The target is a Bacteroidota protein annotated as a nuclear pore complex subunit, possibly a single domain of it.

Target sequence: MDVFKKIMEPIYREKTQDTPDVILDIENNKFYIGGRSLAENPVEFYKPIVKWFEKYMEAPLDFTQLEFKLEYFNSTSARIIANILGKFETLHKSGHKIEIIWQHKITDKDILESGMRFAEAFSIPFKYIPY

Its site is mostly helical, with a nonpolar patch (A82, F118, A121, F122) beside R79 and N83, and a loop carrying Y72 to N74.

The starting design is a 76-residue minibinder: PSRLYVKYFYVNDKAFAFFYPEDGEEDFRMRVFSPEEMDQFIEENNLTVVVDEDELELAELLDDDEPALVATYVPQ

Backbone model:
Amino acid sequence: MDVFKKIMEPIYREKTQDTPDVILDIENNKFYIGGRSLAENPVEFYKPIVKWFEKYMEAPLDFTQLEFKLEYFNSTSARIIANILGKFETLHKSGHKIEIIWQHKITDKDILESGMRFAEAFSIPFKYIPY
Amino acid sequence: PSRLYVKYFYVNDKAFAFFYPEDGEEDFRMRVFSPEEMDQFIEENNLTVVVDEDELELAELLDDDEPALVATYVPQ
Repeated sequence: MDVFKKIMEPIYREKTQDTPDVILDIENNKFYIGGRSLAENPVEFYKPIVKWFEKYMEAPLDFTQLEFKLEYFNSTSARIIANILGKFETLHKSGHKIEIIWQHKITDKDILESGMRFAEAFSIPFKYIPY
Repeated sequence: PSRLYVKYFYVNDKAFAFFYPEDGEEDFRMRVFSPEEMDQFIEENNLTVVVDEDELELAELLDDDEPALVATYVPQ
């Protein structure tokens, strides 16, 4: 455990037509990204989120469950997702317990397949939940 | 033959490759390659890869060693 306790403000973002809901909340143990991810300026949208995860990695919980419920995303968003998963892969290999909850509409084979492609790149366990 | 674009980048020791038509990035197909498999794919298809200039700011945000790379690909 880090001797210097960090004060991390949670992130809450309400979804729009082109940006997802985001909940990053250590106190309630909730890490969630859901909706549509095709922002015109993805760097502007994701910068506080990526920076939040960078700080989180310095003093993470013993068990982190990261939830995705994406209805649609583009390749730029996929790169950001892969980067975040890569950070959690490092934690997982260092002994922290990580689980990815990958939710997908039961009829959306493309979202399911995307989750399977991400999972094949990492050792982190994925749990697929149809809805 | 139809022309495709491939965009790829590395996360840890894996290459994420996205294949999409010229006018339809939104309909990509994703593949994951080892670095050796990605090198072989580039060589076998004689791809000329260049830096994706539109992704330079993203690479800085993500603290990536390299930006994303793109090439034009004609499937056999």

The binder's strands cover the patch, and its second helix lies against target V43, V50 and I80. Every structure and change in binding described here is predicted by computation, not measured. Each mutant is built from and compared with the reference, the best design so far. Swaps always name binder residues.

## Mutant 1: M30L+V32L

On the third strand, M30 touches target S114, R117 and F118, and V32 touches target R117 and A121. Predicted binding is about unchanged, and the reference stays. L30 keeps only target R117, while L32 meets target E120 and A121. Leucine seems an adequate nonpolar substitute at both positions.

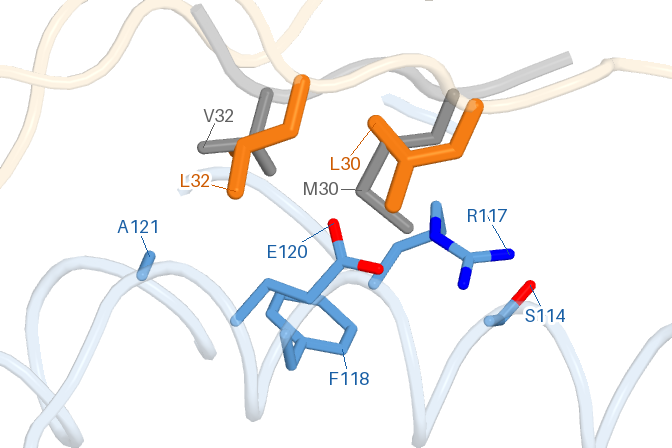
M30L+V32L, with old side chains in gray, new ones in orange, and target S114, R117, F118, E120 and A121 in blue. Each close-up shows one of several predicted models, with close polar atoms joined by dashes; the text goes by what most predictions agree on, which may be fewer bonds.

## Mutant 2: S34T+D39N

Neither S34, in a loop, nor D39, in the first helix, steadily touches the target. The mutant is an equivalent predicted binder and is set aside. The new residues also lack lasting contacts, which probably explains the tie.

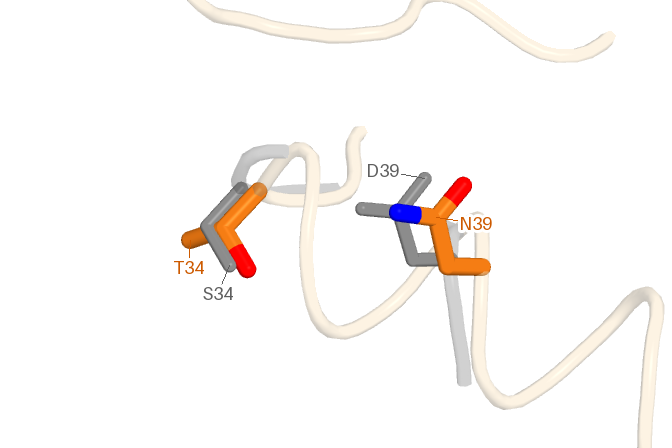
S34T+D39N, with no target residue near enough to draw.

## Mutant 3: F16E+A68F

F16, on the second strand, covers target A82, F118, A121 and F122; loop residue A68 grazes target R79. Predicted binding is weaker. F68 now rests on target R79, but E16 only skims the patch. Replacing an aromatic ring with a charge on a nonpolar surface is the likely cost.

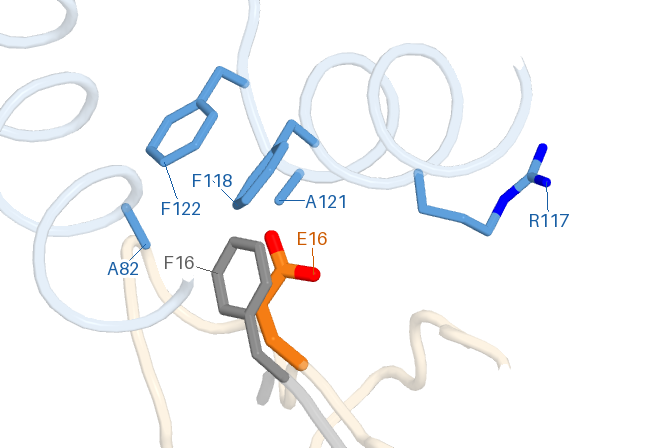
F16E beside target A82, R117, F118, A121 and F122.

## Mutant 4: E26V+M30V

Loop residue E26 lies against target Y72 and hydrogen-bonds to it through the backbone; M30 touches target S114, R117 and F118. This is a poorer predicted binder. V26 leaves the target, and V30 reaches only target R117. Since leucine at 30 sheds the same contacts harmlessly, the loop swap or valine's short, branched shape may be responsible.

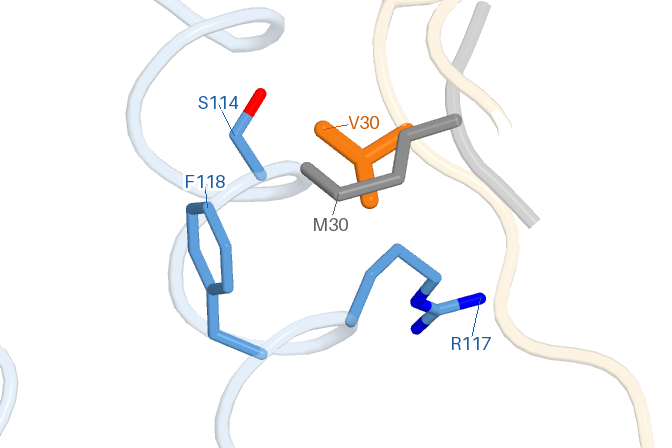
M30V with target S114, R117 and F118.

## Mutant 5: M30Y+V32D

M30 and V32 together line the target helix from S114 to A121. Predicted binding is far weaker. Y30 finds no stable partner, D32 sits near target E120, and binder V11 and F16 lose target A82. Repulsion between the acids, perhaps with a poorly fitting tyrosine, plausibly shifts the sheet.

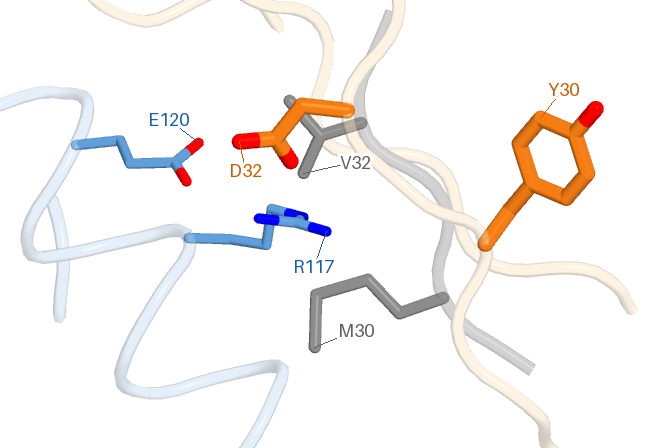
M30Y+V32D near target R117 and E120, with the old binder overlaid on the new pose.

## Mutant 6: K14E+E57A

K14, on the second strand, touches target A121; E57, on the second helix, touches target V43. Predicted binding hardly moves, so the reference stands. E14 keeps its contact, while A57 only brushes its partner. Neither original charge appears essential.

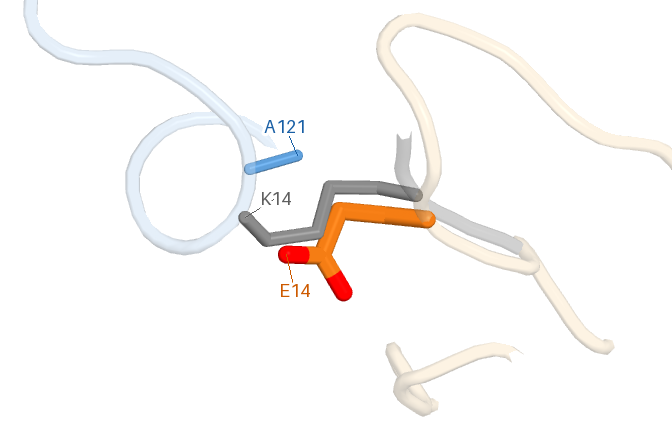
K14E next to target A121.

## Mutant 7: D64E+A68P

Both positions are in a loop: D64 forms a salt bridge with target R79, which A68 grazes. The mutant is a better predicted binder and becomes the reference. E64 keeps the bridge and adds a hydrogen bond to target N83, while P68 remains peripheral. Binder V11 gains target N83, F18 gains target R79, and Y20 replaces K7 in bonding to target S75, though some other contacts lapse. Glutamate's longer reach may help, as may proline's stiffening of the loop.

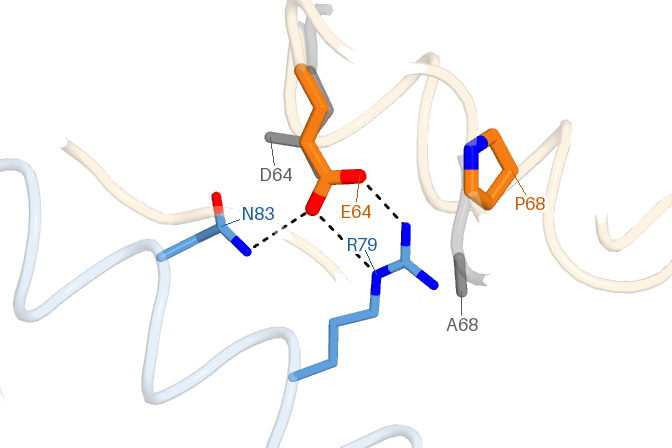
D64E+A68P with target R79 and N83.

## Mutant 8: F9W+V32I

F9, on the first strand, rests on target R79 and A82; V32 touches target A121. Predicted binding is weaker than for the new reference. I32 adds target R117 and E120, but W9 loses target A82, and binder V11 and F18 give up their recent gains. Tryptophan may be too bulky here.

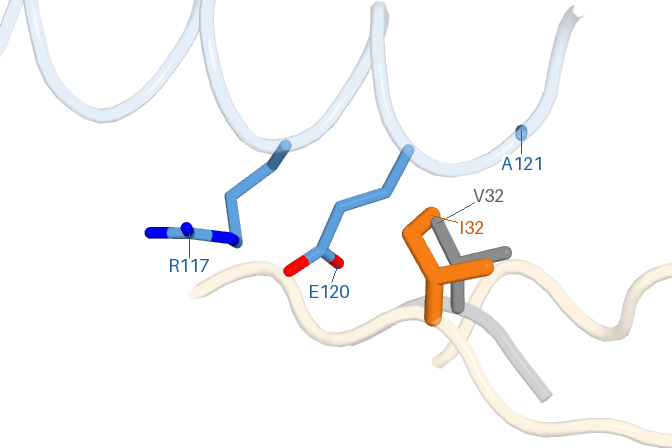
V32I among target R117, E120 and A121.

## Mutant 9: N12I+E64V

Loop residue N12 hydrogen-bonds to the backbone of target G86, and E64 engages target R79 and N83. The result is a poorer predicted binder. I12 leans on target G86 and E89, while V64 scarcely reaches the target. Neither side chain can hydrogen-bond, and the added packing apparently cannot compensate.

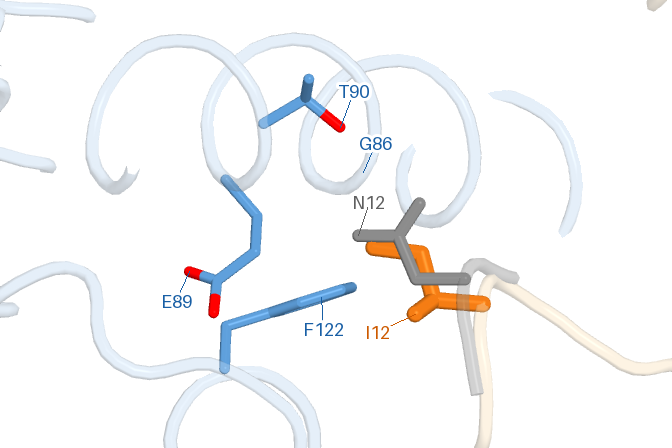
N12I near target G86, E89, T90 and F122.

## Mutant 10: M30D+E55D

M30 touches target S114, R117 and F118; loop residue E55 pairs with target R79. Predicted binding is much weaker. D55 keeps its salt bridge and D30 even gains one, with target R117, but loses its other partners. That ion pair probably does not repay stripping water from a carboxylate beside the nonpolar patch.

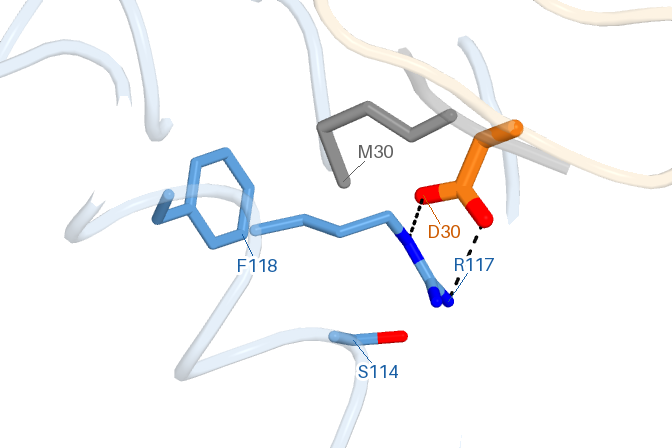
M30D facing target S114, R117 and F118.

## Mutant 11: V11S+E55S

V11, on the first strand, sits against target A82, N83 and F122, and E55 bridges to target R79. This mutant is a poorer predicted binder. S11 makes only glancing contact, and S55 nothing steady. Lost nonpolar packing, the lost salt bridge or both could account for it.

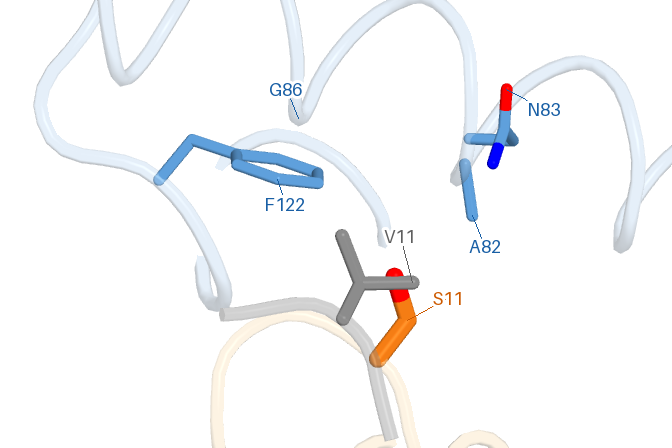
V11S with target A82, N83, G86 and F122.

## Mutant 12: F9Q+F28N

F9 rests on target R79 and A82, and loop residue F28 on target N74, S75 and A78. The pair gives a far poorer predicted binder. Q9 hydrogen-bonds to target R79 but loses A82, and N28 merely brushes target Y72 and F73. Polar bonds seem a poor exchange for the surface these rings cover.

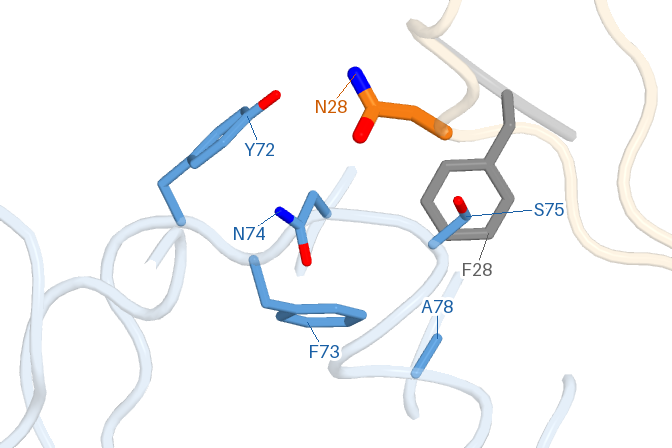
F28N beside target Y72, F73, N74, S75 and A78.

## Mutant 13: S2Q+Y20I

S2, near the chain's start, has no lasting target contact; Y20, on the second strand, touches and hydrogen-bonds to target S75. Predicted binding is stronger, and this mutant becomes the reference. Q2 stays free and I20 only grazes target S75. Binder E26 regains target Y72, while E55 loses its bridge to target R79. These contacts do not readily explain the gain.

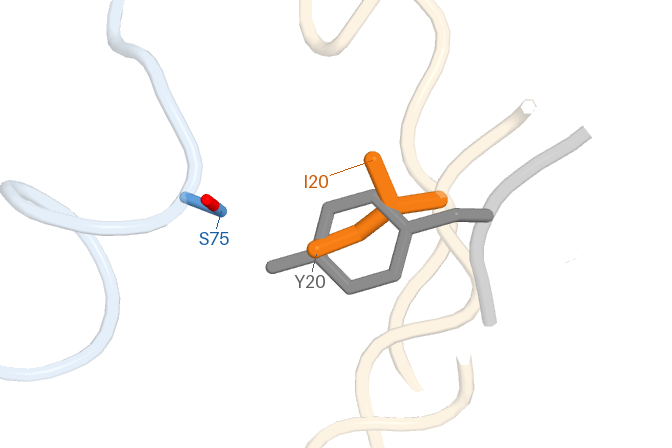
Y20I next to target S75.

## Mutant 14: K7D+V74D

In this reference, neither K7 on the first strand nor V74 near the chain's end steadily touches the target. Predicted binding is weaker. The aspartates make no lasting contact either, so the interface offers no clear cause. Added negative charge might unsettle an already acidic binder.

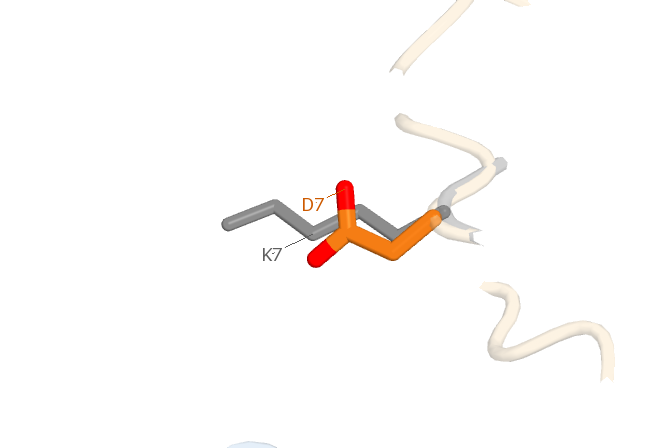
K7D, with no target residue close enough to show.

## Mutant 15: E25D+E26D

In the binder's loop, E25 grazes target S75 and E26 lies against target Y72. Predicted binding is much the same, and the swaps are not kept. D25 touches target N74 and hydrogen-bonds to S75, while D26 bonds to target Y72. Such bonds may simply replace bonds to water.

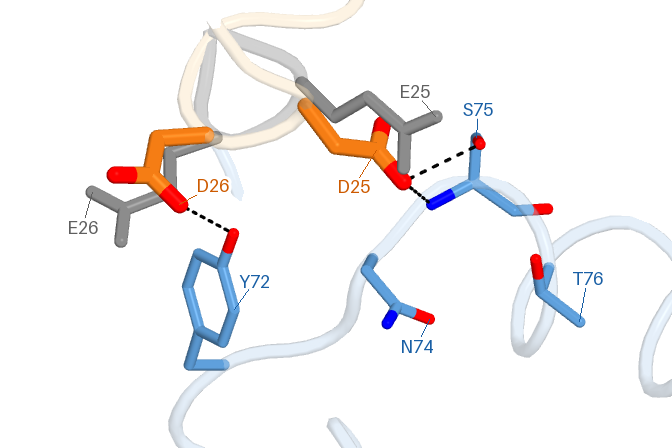
E25D+E26D with target Y72, N74, S75 and T76.

## Mutant 16: K14R+I20H

On the second strand, K14 touches target A121 and I20 skims target S75. The mutant is a poorer predicted binder. R14 keeps its contact, H20 hydrogen-bonds to target S75, and binder E26 loses target Y72. Since histidine restores tyrosine's pattern, position 20 may prefer a nonpolar, strand-favoring residue, although neither comparison isolates it.

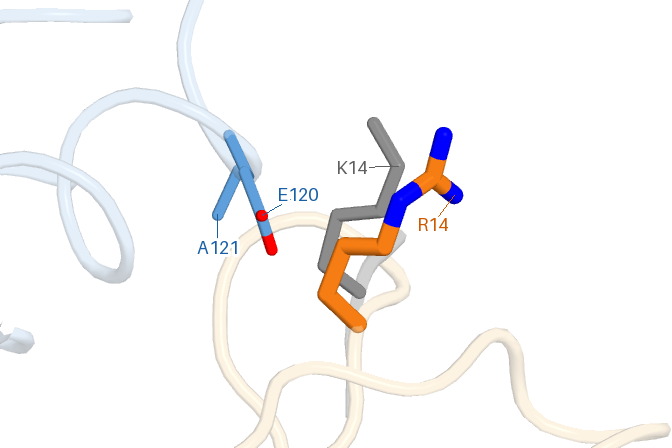
K14R near target E120 and A121.

## Mutant 17: F9Y+L62Q

F9 rests on target R79 and A82; L62, on the second helix, touches target R79, I80 and N83. Predicted binding is weaker. Y9 bonds to the backbone of target R79 but loses A82, as tryptophan and glutamine do there, and Q62 loses target R79. Reduced nonpolar packing at either position is a plausible cause.

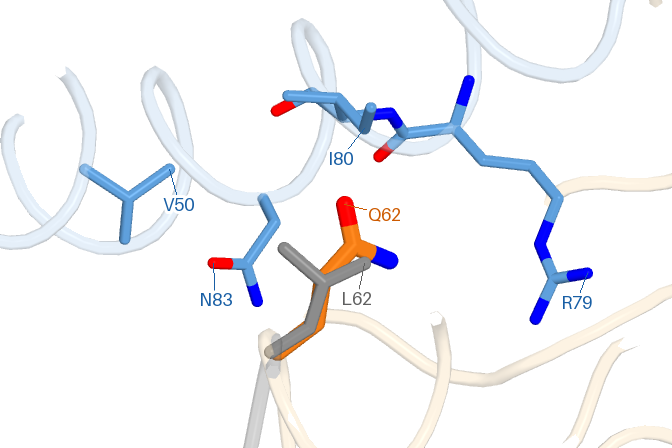
L62Q among target V50, R79, I80 and N83.

## What the target wants

The best design is mutant 13, which carries S2Q+Y20I+D64E+A68P relative to the start: PQRLYVKYFYVNDKAFAFFIPEDGEEDFRMRVFSPEEMDQFIEENNLTVVVDEDELELAELLDEDEPPLVATYVPQ

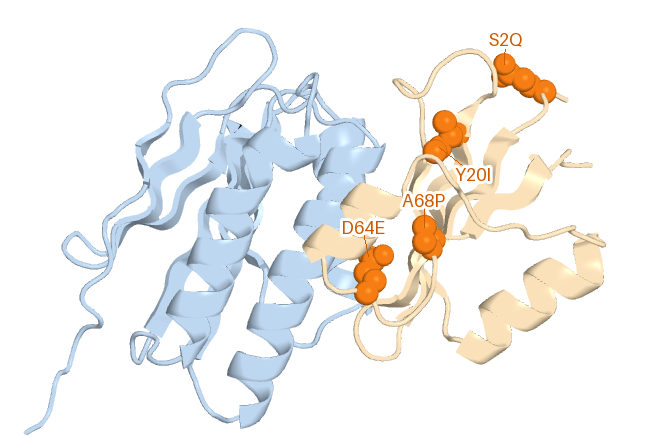
The final complex, with the target in pale blue, the binder in pale orange and the changed side chains as orange spheres.

Because swaps come in pairs, lessons about single positions are inferences. The predictions favor a nonpolar binder face: F9, V11 and F16 around target A82 and the patch, F18 and F28 by target S75 and A78, and L58, L61 and L62 along the second helix. Methionine or leucine suits binder position 30, and valine or leucine position 32.

At the rim, they favor binder E64 reaching target R79 and N83, together with proline at 68, and isoleucine over a polar ring at 20. They disfavor acids at binder positions 16, 30 and 32, larger or more polar replacements for F9, and trading nonpolar packing for extra hydrogen bonds or salt bridges.